Mutations in a minibinder against a Streptomyces ANTAR domain-containing protein

A tryptophan, the only one in the target sequence, marks the binding site on this ANTAR domain-containing protein from Streptomyces. It adjoins a largely nonpolar helical surface flanked by a histidine and an arginine. All structures and binding effects described here are computed rather than measured.

Target sequence: MQGASADPVMHQAVGIVMALGRLPACSARAVLTEVSQRTTITPLRIAEFLTSWASCGELNLGIRIALEEAIRAQRRAA

Starting binder, 67 residues: SEILYKILRTTIYEQGVAYGHMFSAKDDPELSEKEKKKLVKKYKKAIKKLTKQMDIVDELIEEEENQ

The binder's first helix runs across the site from target W53 to H11, and its second meets target R22. Each design is made from, and compared with, the working design, meaning the best so far.

Design 1 carries I12V+G16D+Y19E+F23W in the first helix. Binder I12 rests on target L20 and W53, G16 grazes H11, Q12, G15 and I16, Y19 covers G15 and M18, and F23 meets H11, V14 and M18. Predicted affinity decreases sharply. No reliable pose emerges, perhaps because two carboxylates now face a mostly nonpolar surface.

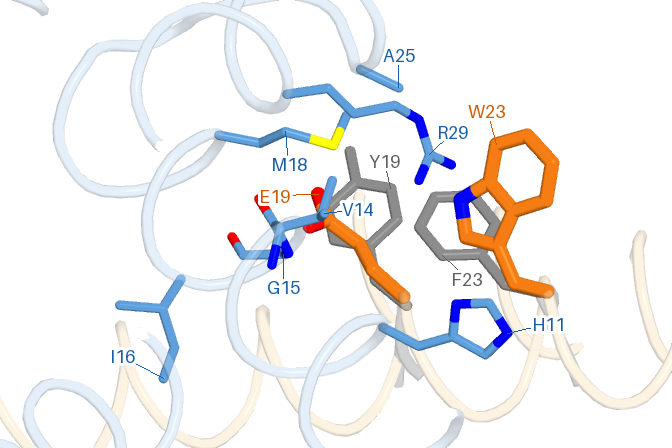
F23W and Y19E are overlaid on the earlier pose, with old side chains gray, new ones orange and target residues, including H11, G15 and M18, blue. Dashes in these pictures mark polar contacts in a single prediction; some don't hold up in repeat predictions, and the text doesn't count them.

Design 2, R9Q+I12V+G16T+Y19R, changes three of the same positions along with binder R9, which lies against target W53 and G57. The set is predicted to impair binding severely and leaves the pose uncertain. Crowding at position 16 is one possible cause.

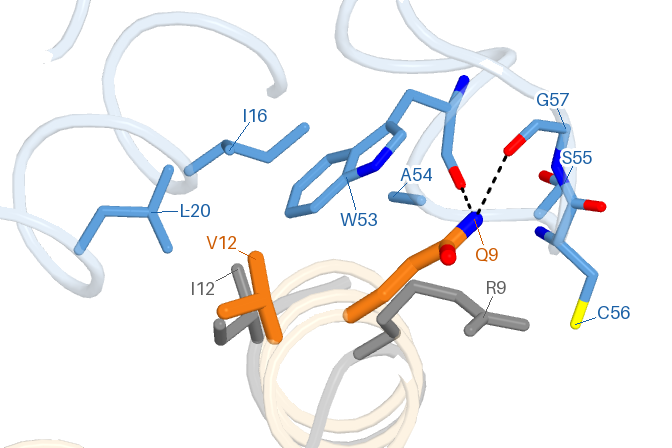
R9Q and I12V are shown with target L20, W53 and G57.

Design 3 makes L31I at a binder loop position with no steady target contact. Predicted affinity is essentially unchanged. Isoleucine also stays clear of the target, and the mutation is not kept.

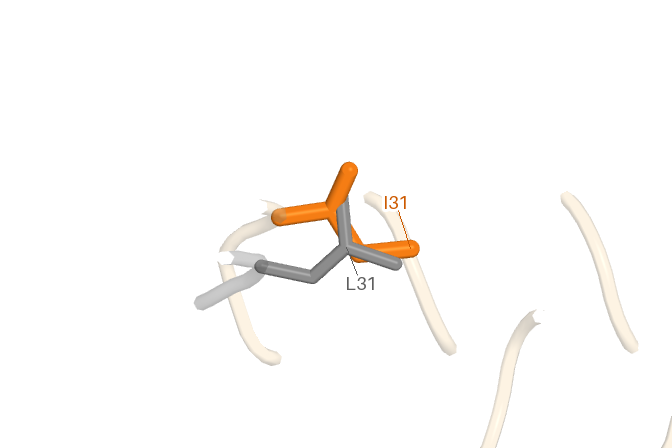
L31I is shown with no target residue close enough to draw.

Design 4 combines R9Y+Y13I+F23R+D55E. Besides R9 and F23, it replaces binder Y13, which touches target T51 and A54, and D55, which forms a salt bridge with target R22. Modelled binding stays about level, so the starting sequence remains the working design. Y9 contacts target L20 and W53 and hydrogen-bonds to R64, I13 meets W53 and A54, and R23 keeps only H11. E55 disengages, while binder I12 loses W53 and M54 loses A19 and R22. Gains and losses may cancel.

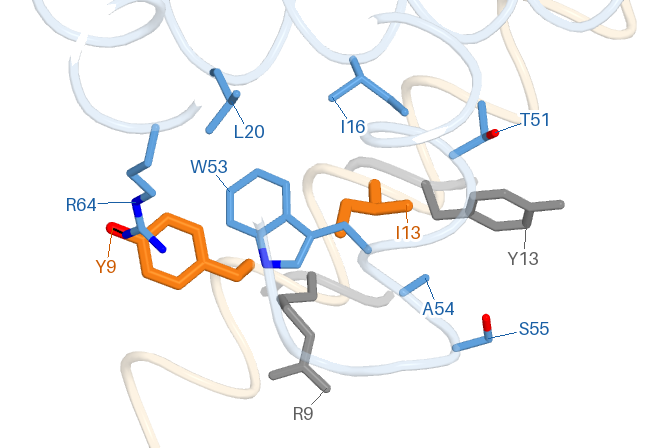
R9Y and Y13I appear beside target L20, W53, A54 and R64.

Design 5 introduces Q15L where the binder's first helix touches target A19. Predicted affinity increases greatly, and this becomes the working design. Leucine retains the A19 contact, and binder Y13 now reaches target S55. A nonpolar side chain plausibly suits alanine's methyl group, although such similar contacts do not explain the size of the gain.

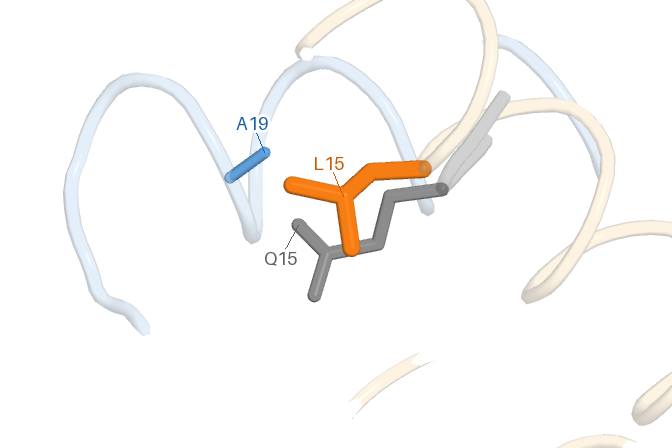
Q15L is shown against target A19.

Design 6 makes V40I in the binder's second helix, where valine has no lasting target contact. Predicted affinity hardly moves. The added carbon brings no contact either, and valine is retained.

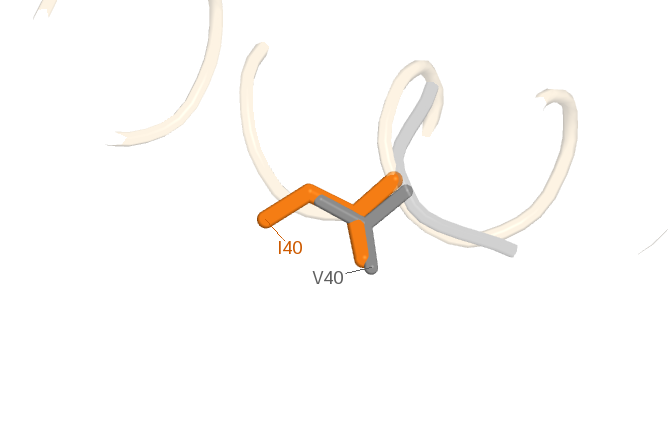
V40I is shown with no target residue in drawing range.

Design 7 carries D27E, at a binder residue that touches target S5 in the working design. Binding is predicted to stay much the same. Glutamate hydrogen-bonds to target H11, as aspartate does in the starting model, suggesting that either acid can serve here. D27 stays.

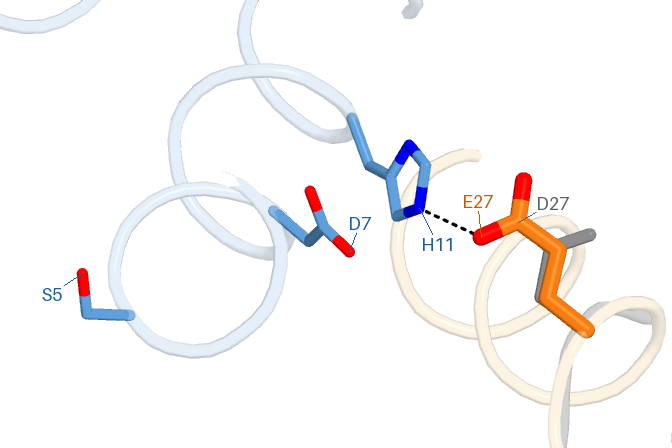
D27E appears with target S5, D7 and H11.

Design 8 combines L15E+Q53K+M54K+D58E. Binder L15 touches target A19, Q53 has no steady partner, M54 leans on A19 and R22, and D58 pairs with the charge of R22. The combination is predicted to improve binding, and all four mutations enter the working design. E15 still touches A19, so that contact does not require leucine, and K53 remains free. K54 hydrogen-bonds to the A19 backbone and lies against R22, where the salt bridges from binder D55 and E58 may offset the repulsion between like charges. Binder R9 gains a hydrogen bond to the target A54 backbone and V17 reaches Q12, while Y13 trades S55 for I16 and I12 loses I16. No single mutation can be credited.

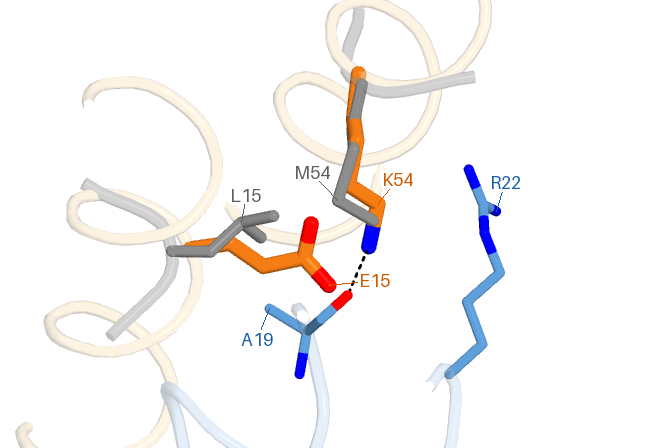
M54K and L15E are shown with target A19 and R22.

Design 9, R9E+D27G+D55S+E58I, replaces the binder's hydrogen-bond partners for target A54 and H11 and its salt-bridge partners for R22. Predicted affinity decreases steeply, with no dependable pose. Losing polar anchors across the site is a likely cause, and binder K54 would face R22 without the compensating acids.

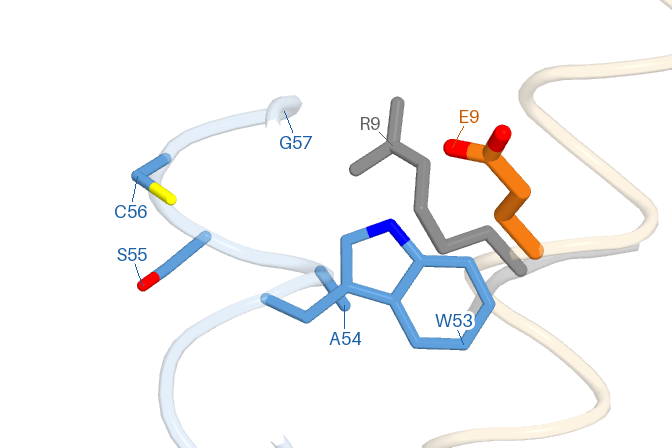
R9E appears with target W53, A54 and G57.

Design 10 carries R9K+Y13Q+G16A+Y19F. Binder R9 contacts target W53, A54 and G57, Y13 meets I16, T51 and A54, G16 skims Q12, G15, I16 and A19, and Y19 covers G15 and M18. These mutations are predicted to impair binding greatly, and the binder cannot be placed with confidence. Even a methyl group may crowd position 16, though the other changes could contribute.

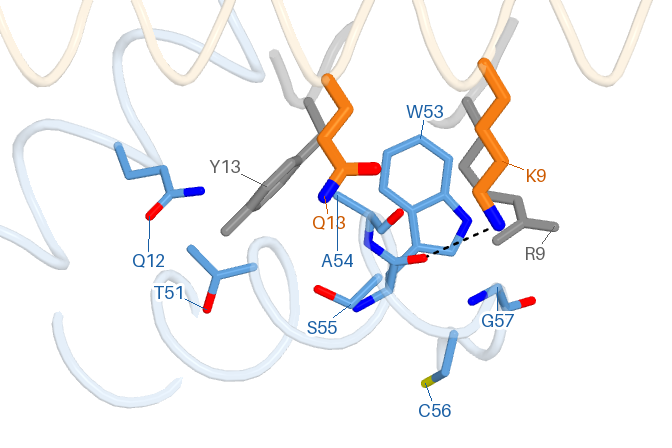
R9K and Y13Q are shown near target T51, W53 and A54.

Design 11 makes I12V+V17Q+F23E+D27Q. Binder I12 sits against target A19, L20 and W53, V17 against Q12, and F23 against H11, V14 and M18, while D27 bonds to H11. A large decrease in predicted affinity follows. V12 touches I16 and L20 but misses A19 and W53, E23 keeps only H11, and both glutamines preserve their predecessors' contacts. Binder R9 also loses its backbone bond. Thinner nonpolar packing probably contributes.

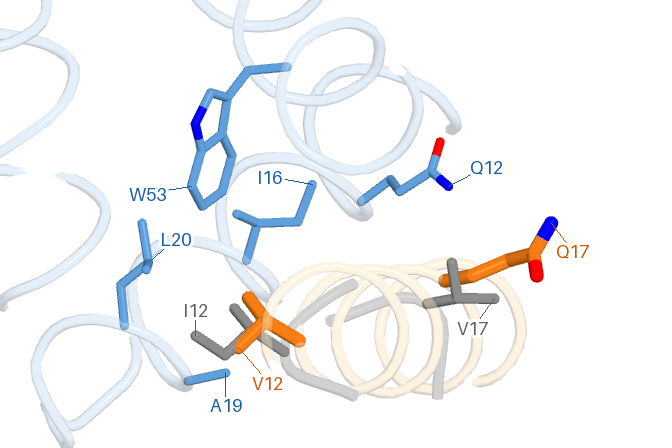
I12V and V17Q appear with target Q12, I16, L20 and W53.

Design 12 combines Y13F+K26L+K53Q+K54R. Binder Y13 contacts target I16, T51 and A54, K54 engages A19 and R22, and K26 and K53 lack steady partners. Predicted affinity decreases markedly. F13 exchanges T51 for W53, R54 keeps the lysine's contacts, and L26 and Q53 remain free. Binder R9 loses W53 and its backbone bond, and V17 loses Q12. These indirect losses may matter, but their source is unclear.

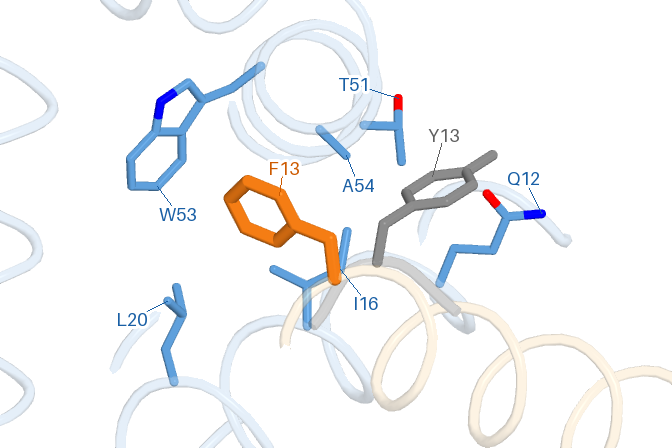
Y13F is shown among target I16, T51, W53 and A54.

Design 13, R9K+I12K+Y13K+Y19L, alters the binder residues clustered around target L20, W53 and A54, plus the tyrosine over G15 and M18. It is predicted to impair binding heavily and yields no trustworthy pose. Burying lysine charges against this nonpolar patch would probably be costly.

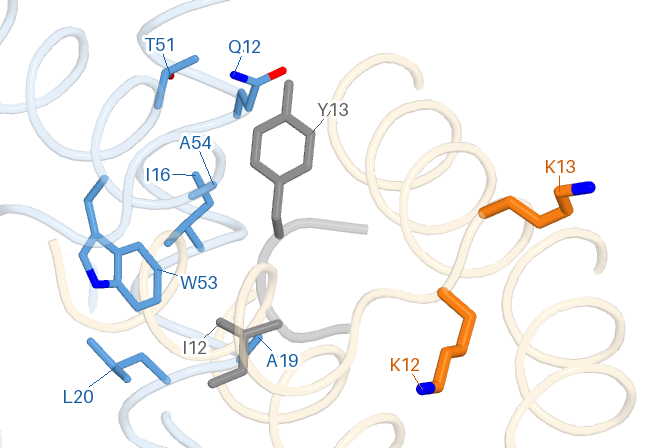
Y13K and I12K are overlaid on the earlier pose near target I16, L20, W53 and A54.

Design 14 makes F23A, removing the binder ring that touches target H11, V14 and M18. Predicted affinity is about the same, and the working design keeps F23. Alanine reaches only H11, so the ring's other contacts appear dispensable, consistent with design 4.

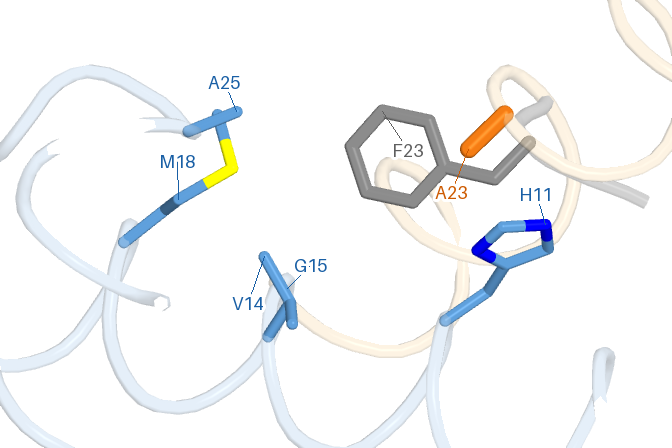
F23A appears with target H11, V14 and M18.

Design 15 carries R9K+E15D+F23I+D27L, changing binder residues beside target W53 (R9), A19 (E15) and H11 (F23 and D27). Predicted affinity decreases substantially, and the pose changes. K9 now meets H11, D15 hydrogen-bonds to Q12, and I23 and L27 lie on W53. The helix seems to have turned end for end, perhaps because its new aliphatic residues favor the tryptophan patch.

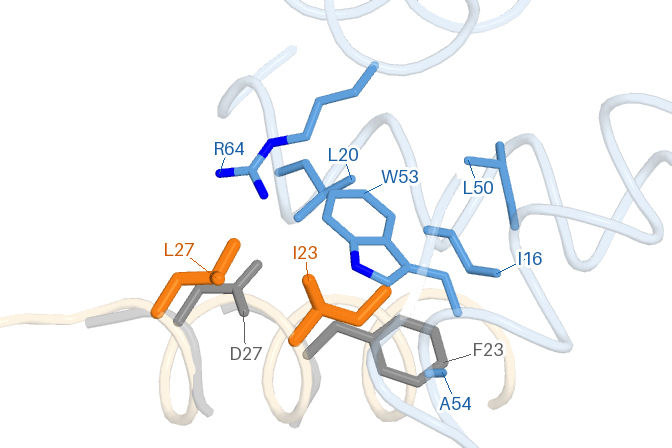
F23I and D27L are shown near target L20, W53 and A54, with the old binder overlaid on the new pose.

Design 16 introduces R9M, replacing the arginine that lies along target W53, A54 and G57 and bonds to the A54 backbone. The mutation is predicted to impair binding. Methionine retains only W53, and binder V17 loses Q12. Position 9 seems to benefit from combining packing with a hydrogen bond, as tyrosine also does in design 4.

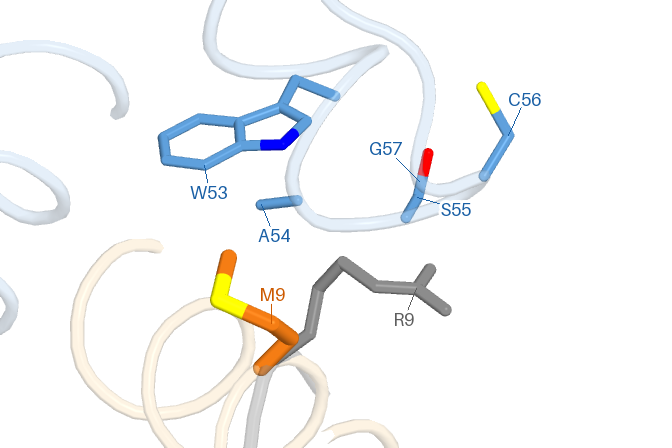
R9M is shown beside target W53, A54 and G57.

Design 17 makes G16H, where the binder's glycine brushes target Q12, G15, I16 and A19. Predicted affinity decreases drastically, and no credible pose remains. The helices probably approach too closely to admit a ring. Lack of room would also fit the designs containing aspartate, threonine or alanine here, although those carry other mutations.

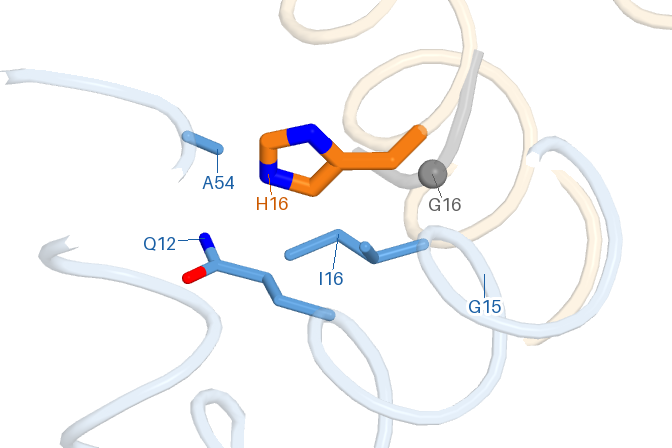
G16H appears with target Q12, G15, I16 and A54.

The best overall is design 8, which differs from the start by Q15E+Q53K+M54K+D58E. It has a confidently modelled interface and much higher predicted affinity than the starting binder.

Final sequence: SEILYKILRTTIYEEGVAYGHMFSAKDDPELSEKEKKKLVKKYKKAIKKLTKKKDIVEELIEEEENQ

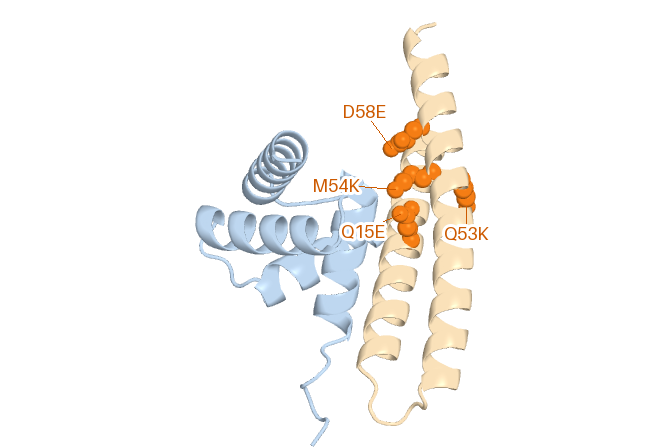
The final complex is shown with the target pale blue, the binder pale orange and side chains that differ from the start as orange spheres.

The predictions favor a binder helix lying close against target G15 and I16, with glycine at binder position 16, and an arginine at position 9 that both packs against target W53 and bonds to the A54 backbone. Single mutations support both preferences. Combined mutations suggest, less firmly, large nonpolar or aromatic side chains at binder positions 12, 13 and 19, and a hydrogen-bond donor at 54 with acids at 55 and 58 around target R22. At binder position 15, facing target A19, leucine is strongly favored over glutamine, and glutamate is accommodated alongside the second-helix changes.

Binder position 23 tolerates alanine, 27 accepts either acid, and conservative changes away from the interface make little predicted difference. The predictions disfavor bulk at position 16 and methionine at 9, as well as combinations that put charges at 12, 13 or 19, shorten I12, or remove the polar anchors together.